Q: How does a small helical binder cover a surface where exposed aromatic rings lie among charged side chains and bare backbone groups? That is the problem posed by this CENP-V/GFA domain-containing protein from Alphaproteobacteria.

The target sequence is: MSERAEVPVYEGSCQCGAVRFTARTRLEAPFQCNCSRCRRLNAVMHSVPGDDFTLLSGGEALKIYRFNSHTIAHQFCTQCGIQPFAAGSDRAGNTVHVINVHCLDEPRYDKNAISHFNGADF

The starting minibinder, 76 residues long, is: LRRLRRRLDRLMDEMDRLMNAIRRAGRMSPAQDRRAEELLVEIEAAMYALVRNGGKVPDQTILFFHFARQVVARYN

Predicted complex (target, then binder):
């Protein structure tokens, strides 16, 4: 018998609530990058495939920021400044979202499982 | 640098094929699990070797690595 737990669905938002989203994930592969933007955000991130991410509301409040190679679309709320997620592509061109775990309601993850990647060296 | 970039690209191509096979099957065999774990270690080491030799790792490569970690964790 392998009644594995269903993959939970988290709701999340920016600080002011204008941007709301869901992410289906177990939060088992969190990471923190020290690149110039991520270091300033002090964020814990998690990748979510496009089929597991839904923007519920607030698309009109989002603005896209790109830097470096300009391949990652960092999306932040223009009302409160919080970046709840970013978007990139997998090798086949499908959208992959990178969520800010701290924007989720009651995120449950092992803080010892955070992969610390030294992005400033890249 | 060219040799280090080619090695990283080959590792990423193999990992991509493995991830696609796992996702299509909806499960990961013990052999796939062992190989996926080996590839994650080798990819990370290859990224750092590139940097130690003055190269740059594109943001998309870093994204791919963490997406691969997510896929492996989900089906493990």
């Amino acid at each position: 018998m392998s009644e594995r737990a269903e993959v939970p669905v988290y709701e999340g938002s920016c600080q002011c609530g204008a941007v709301r989203f869901t992410a289906r994930t177990r939060l088992e592969a969190p990471f923190q990058c020290n690149c110039s933007r991520c270091r300033r955000l002090n964020a814990v991130m998690h990748s979510v495939p496009g089929d597991d991410f839904t923007l519920l509301s607030g698309g009109e409040a989002l603005k896209i920021y790109r830097f470096n190679s300009h391949t990652i679309a960092h999306q932040f709320c223009t009302q409160c400044g919080i970046q709840p997620f970013a978007a990139g592509s997998d090798r086949a061109g499908n959208t992959v979202h990178v969520i800010n775990v701290h924007c989720l309601d009651e995120p449950r993850y092992d803080k010892n499982a955070i992969s610390h990647f030294n992005g400033a060296d890249f | 640098l060219r040799r280090l970039r080619r090695r990283l690209d080959r590792l990423m191509d193999e990992m991509d094929r493995l991830m696609n096979a796992i996702r299509r099957a909806g499960r990961m065999s013990p052999a796939q699990d062992r190989r996926a774990e080996e590839l994650l270690v080798e990819i990370e080491a290859a990224m750092y070797a590139l940097v130690r030799n003055g190269g740059k790792v594109p943001d998309q490569t870093i994204l791919f690595f963490h997406f691969a970690r997510q896929v492996v964790a989900r089906y493990n």

A: It has to bury nonpolar surface while giving partners to any polar groups it takes out of water. All structures and binding effects here are computed, and only experiments could confirm them.

Q: Round 1 is p.Pro58Asp, at a binder loop residue with no lasting target contact. What happens?

A: Predicted binding is essentially unchanged, so the starting design remains the reference, the best so far on which each round builds. Asp58 only grazes target Ser69, probably too lightly to matter.

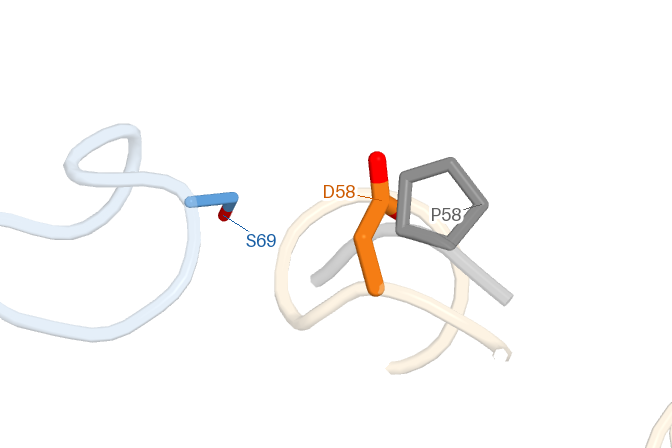
The p.Pro58Asp substitution is shown near target Ser69, with the old side chain gray, the new one orange and the target blue. Each close-up shows one of several predicted models, with close polar atoms joined by dashes; only those that persist from model to model count as bonds in the text.

Q: Round 2 combines p.Asp9Ser, p.Arg23Lys and p.Met47Arg. In binder helix 1, Asp9 forms a salt bridge with target Arg91, and Arg23 brushes target Pro49 and Asp90. Met47, in helix 2, rests on target Phe117. How does this fare?

A: It ranks far worse, and the binder cannot be placed reliably. Putting a charge where methionine covers a nonpolar ring may be costly, but no substitution is isolated.

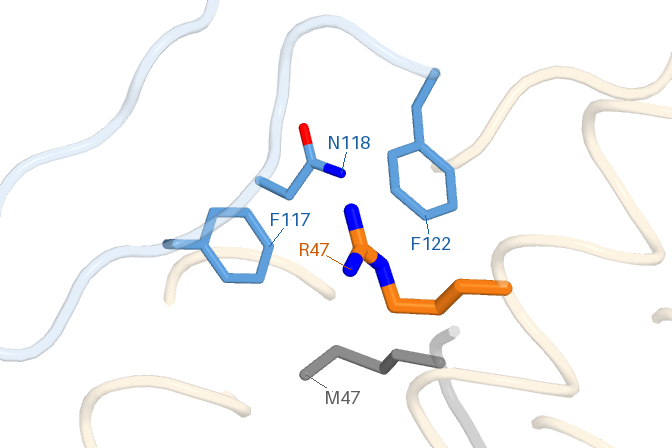
The p.Met47Arg substitution is shown with target Phe117, Asn118 and Phe122.

Q: Round 3 is p.His66Trp, in helix 3, where the histidine lies against target Phe31. What does a larger ring do?

A: It ranks about the same and is not kept. Trp66 reaches both Phe31 and Phe117 on the target, while binder Tyr48 and Arg69 lose hydrogen bonds to target backbone. Gains and losses may cancel.

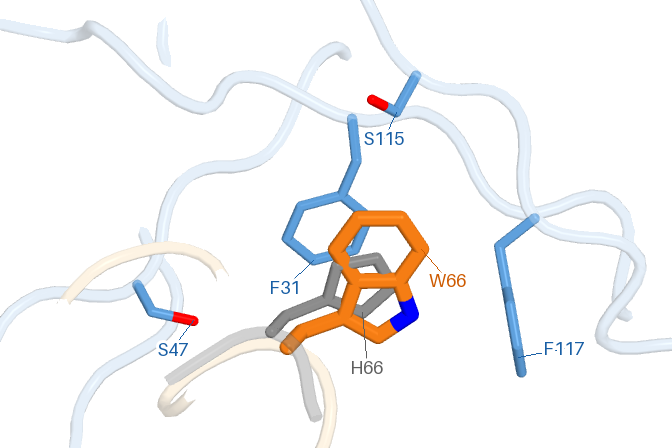
The p.His66Trp substitution is shown with target Phe31, Ser47, Ser115 and Phe117.

Q: Binder Asp59, early in helix 3, touches and hydrogen-bonds to target Asn68. What about p.Asp59Trp in round 4?

A: This is expected to be a much weaker binder, with no dependable bound arrangement. A bulky ring probably cannot stand in for a short polar contact.

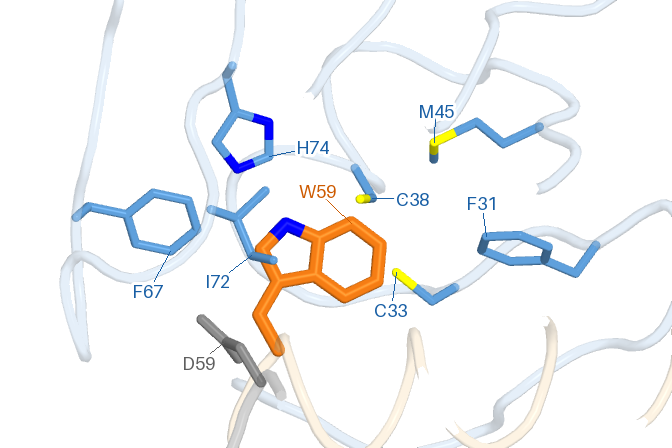
The p.Asp59Trp substitution is shown with target residues including Phe31, Cys38 and Ile72.

Q: Round 5 brings p.Asp13Tyr, p.Glu44Ile and p.Tyr48Gln. Asp13, in helix 1, pairs with target Arg91. In helix 2, Glu44 has no regular partner, while Tyr48 touches target Phe117, Asn118 and Phe122 and hydrogen-bonds to the Asn118 backbone. What follows?

A: Predicted binding is reduced. Tyr13 only skims Arg91, Ile44 remains uninvolved, and Gln48 keeps just Phe122. The lost salt bridge and the lost aromatic coverage are both plausible causes.

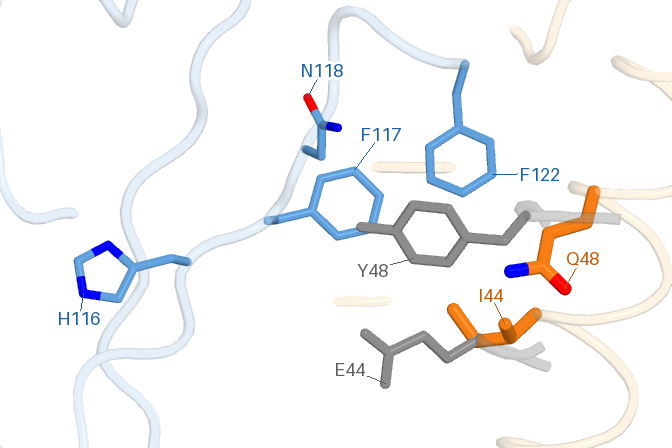
The p.Tyr48Gln and p.Glu44Ile substitutions are shown with target His116, Phe117, Asn118 and Phe122.

Q: Round 6 is p.Asp9Asn alone, removing the charge that pairs with target Arg91. How does it rank?

A: It ranks better and becomes the reference. Asn9 has no persistent target contact, and binder Tyr48 loses touch with target Phe122, so the contacts do not explain the gain.

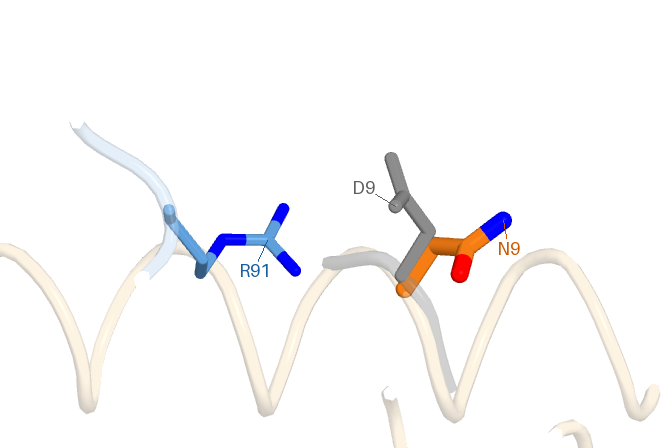
The p.Asp9Asn substitution is shown with target Arg91.

Q: Round 7 joins p.Met47Val and p.Val57Gly. Met47 covers target Phe117, and Val57, in the binder loop, meets target Phe122. What is the effect?

A: The pair is predicted to destabilize the complex greatly, leaving no trustworthy placement. Both side chains shrink, which may uncover the target's rings, and glycine may also loosen the loop.

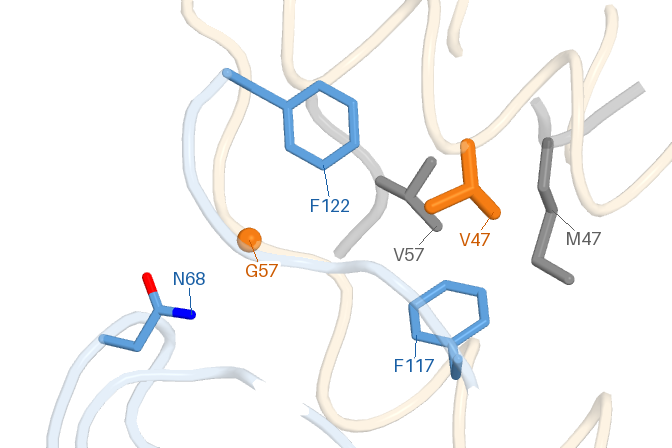
The p.Met47Val and p.Val57Gly substitutions are shown with target Asn68, Phe117 and Phe122.

Q: Round 8 has p.Asp16Glu and p.Ala49Glu. Asp16, in helix 1, leans on target Arg91, while Ala49, in helix 2, makes no consistent contact. And the outcome?

A: Predicted binding is sharply reduced. Yet Glu16 gains a salt bridge to Arg91 and a hydrogen bond to the backbone of target Ala92, while Glu49 stays off the interface. Binder Arg69 loses its bond to the backbone of target Pro30, but the contacts hardly explain so large a drop.

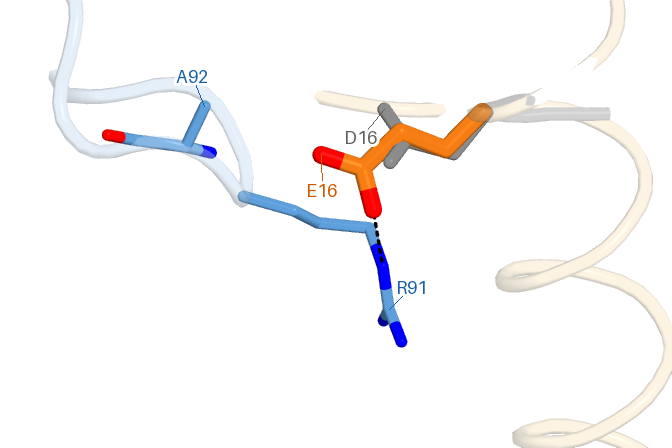
The p.Asp16Glu substitution is shown with target Arg91 and Ala92.

Q: Round 9 makes p.Val51Leu, p.His66Val and p.Arg69Leu. Val51, in helix 2, touches target Phe122, and His66 touches target Phe31. Arg69, in helix 3, hydrogen-bonds to the backbone of target Ala29 and Pro30. Where does this land?

A: It ranks far worse. Leu51 and Val66 keep their partners, but Leu69 disengages, and binder Asp59 loses its hydrogen bond to target Asn68. A leucine side chain cannot donate hydrogen bonds, which may contribute, though the other substitutions could too.

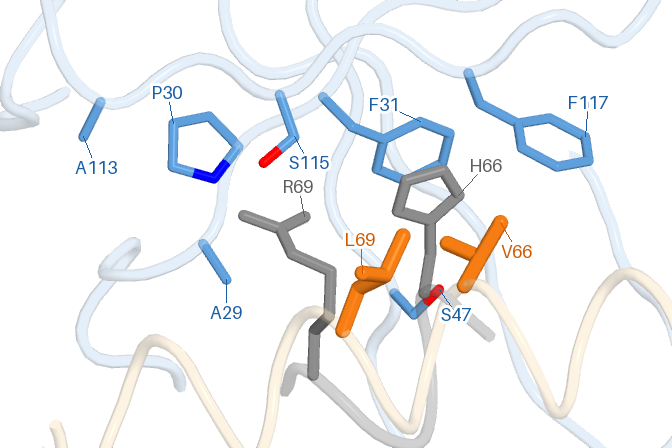
The p.Arg69Leu and p.His66Val substitutions are shown with target residues including Ala29, Pro30 and Phe31.

Q: Round 10 combines p.Ala49Glu, again outside the contact surface, with p.Leu63Phe and p.Ala73Lys in helix 3. Leu63 sits on target Ile72 and Gly88, and Ala73 on target Glu28. What results?

A: This is expected to be a stronger binder, and all three substitutions enter the reference. Phe63 keeps leucine's partners and adds target Ala87, Val96, His97 and Val98. Lys73 meets target Ala29, and Glu49 remains free. The ring probably fills this largely nonpolar strand surface better, although its share is not isolated.

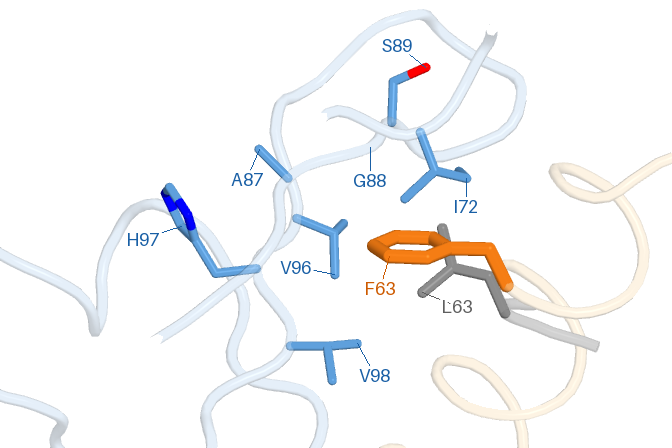
The p.Leu63Phe substitution is shown with target residues including Ile72, Gly88, Val96 and Val98.

Q: Round 11 applies p.Phe63Lys and p.Lys73Ile, replacing that ring and the lysine beside target Ala29. How does it compare?

A: Predicted binding is greatly reduced, and no convincing complex emerges. Burying a charge at binder position 63 is a likely cause, though Ile73 cannot be cleared.

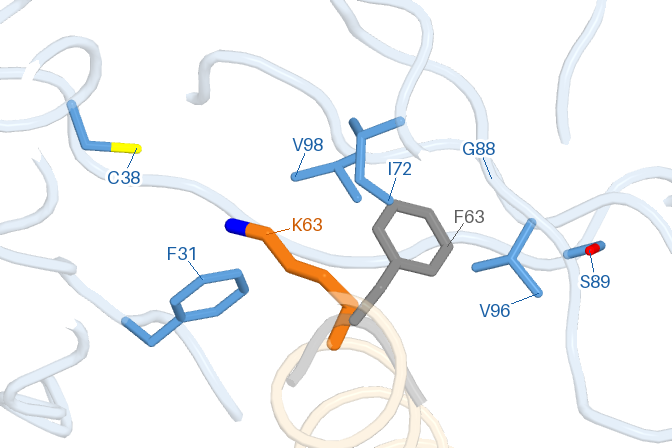
The p.Phe63Lys substitution is shown with target residues including Ile72, Val96 and Val98.

Q: Binder Phe67, a helical turn along, spans target Ser47, Pro49, Asp90 and Val96. What does p.Phe67Ile do in round 12?

A: It is predicted to destabilize the complex severely. Of those partners, Ile67 retains only Val96. This lone substitution suggests that being nonpolar is insufficient here, and that a ring's reach matters.

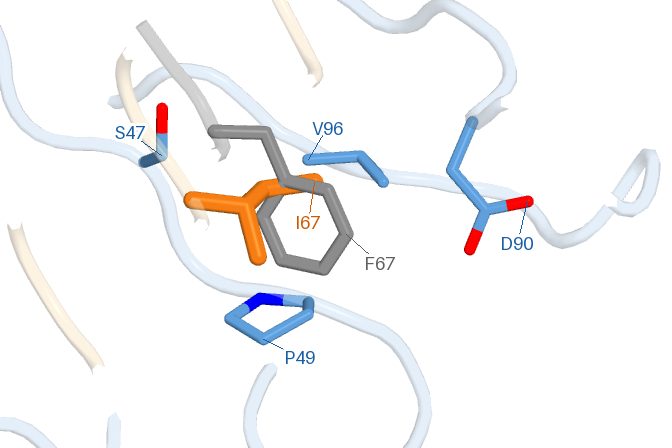
The p.Phe67Ile substitution is shown with target Ser47, Pro49, Asp90 and Val96.

Q: Round 13 pairs p.Phe63Leu with p.His66Leu. Phe63 covers the patch around target Val96, and His66 now touches target Phe31 and Phe117. How do the leucines fare?

A: The design ranks worse. Leu66 keeps both aromatic partners, but Leu63 reaches only target Ile72, Gly88 and Val98. That fits a preference for phenylalanine at position 63, without proving it.

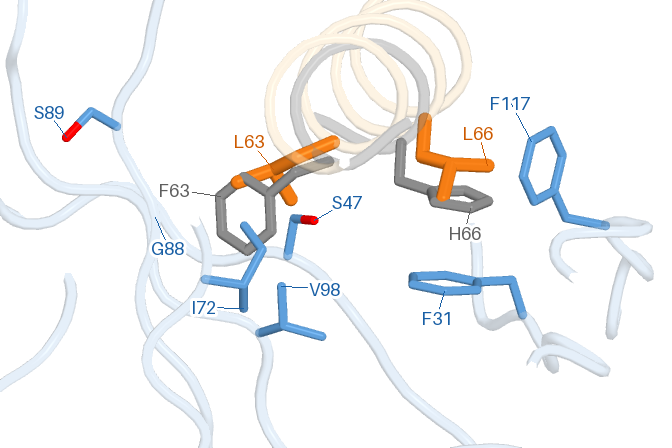
The p.Phe63Leu and p.His66Leu substitutions are shown with target residues including Phe31, Ile72, Val98 and Phe117.

Q: Round 14 has p.Asn9Asp and p.Phe67Tyr. Asn9 now grazes target Arg91, and Phe67 still spans target Ser47, Pro49, Asp90 and Val96. What happens?

A: Predicted binding is improved, and both pass into the reference. Asp9 regains its salt bridge, and Tyr67 keeps the ring's partners. Since removing that bridge ranks better in round 6, tyrosine may be the contributor, its hydroxyl perhaps suiting these partly polar surroundings. The pairing leaves that uncertain.

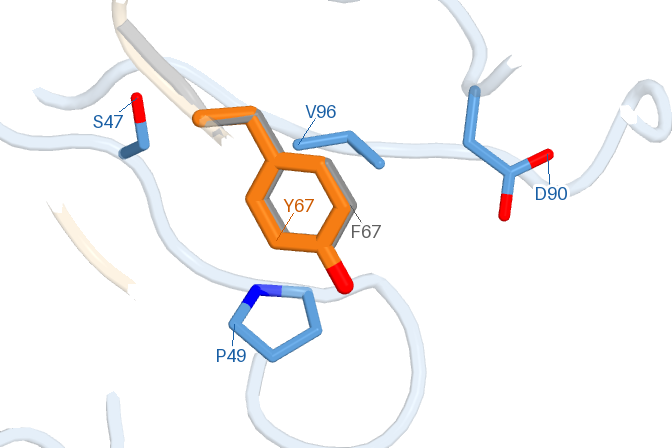
The p.Phe67Tyr substitution is shown with target Ser47, Pro49, Asp90 and Val96.

Q: Round 15 is p.Asp59Tyr. The aspartate hydrogen-bonds to target Asn68 and has a backbone hydrogen bond with target Ser69. What is the prediction?

A: A much weaker binder is expected. Tyr59 lies instead against target Cys35, Cys38 and Ile72, and binder Phe63 loses touch with target His97. Together with the tryptophan result, this suggests that aromatic bulk cannot replace the hydrogen bonds to this target loop.

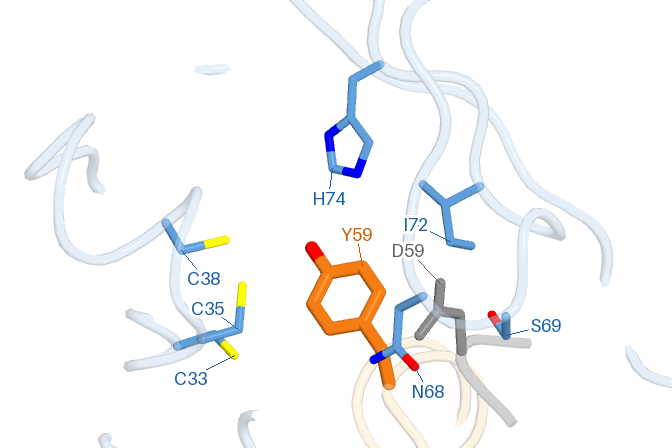
The p.Asp59Tyr substitution is shown with target residues including Cys35, Cys38, Asn68 and Ile72.

Q: Round 16 combines p.Asp16Glu and p.His66Val. Asp16 touches target Arg91 near the like-charged Asp90, and His66 contacts target Phe31 and Phe117. How does this rank?

A: It ranks far worse. Glu16 adds a salt bridge to Arg91 and bonds to target backbone, and Val66 keeps both partners. However, binder Asp9 loses its salt bridge and binder Met47 leaves Phe117. Each substitution also appears in an earlier round with a large drop, so both are suspect, but neither is tested alone.

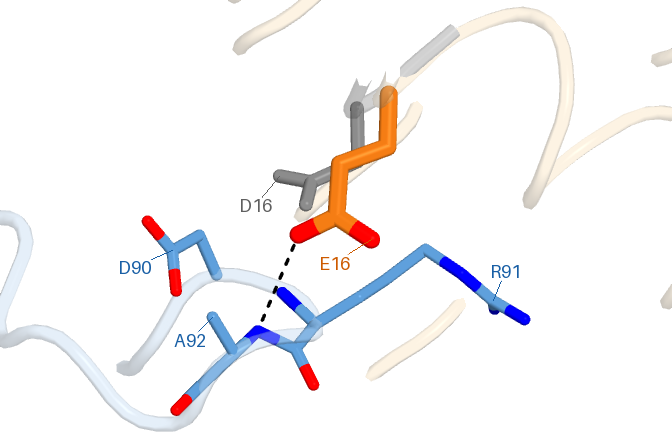
The p.Asp16Glu substitution is shown with target Asp90, Arg91 and Ala92.

Q: Which design is best overall?

A: The reference from round 14, carrying p.Ala49Glu, p.Leu63Phe, p.Phe67Tyr and p.Ala73Lys. It ranks far better than the start, and its interface is predicted with confidence.

Its sequence is: LRRLRRRLDRLMDEMDRLMNAIRRAGRMSPAQDRRAEELLVEIEAAMYELVRNGGKVPDQTIFFFHYARQVVKRYN

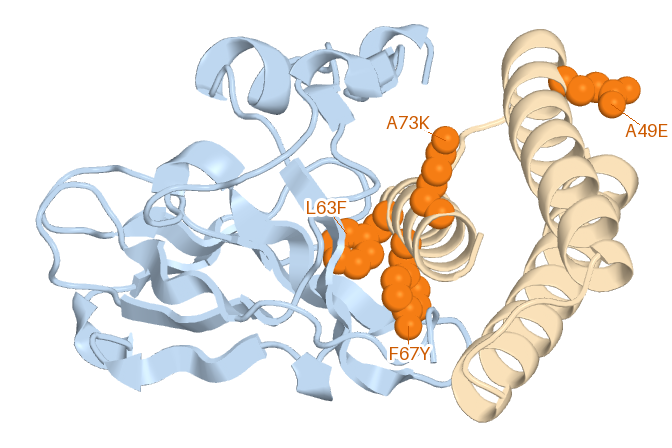
The whole final complex is shown with the target pale blue, the binder pale orange and side chains that differ from the start as orange spheres.

Q: So what does this target want from a binder?

A: The predictions favor an aromatic center on binder helix 3: phenylalanine at 63 against target Ile72, Val96 and Val98, and a ring at 67, tyrosine in the best design, across target Ser47 and Pro49. At 66, histidine or tryptophan suits target Phe31. Polar anchors flank this center, with Asp59 bonding to target Asn68 and Arg69 to the backbone of target Ala29 and Pro30.

They also favor keeping binder Met47, Tyr48 and Val57 as cover around target Phe117 and Phe122, and short acidic side chains at 13 and 16 beside target Arg91, although that evidence comes from combined substitutions. The salt bridge from position 9 appears dispensable.

The clearest things to avoid are large rings at 59 and isoleucine at 67. Positive charge at 47 or 63, smaller side chains at 47 and 57, glutamate at 16 and valine at 66 also look risky. An extra salt bridge or hydrogen bond does not by itself mean better predicted binding.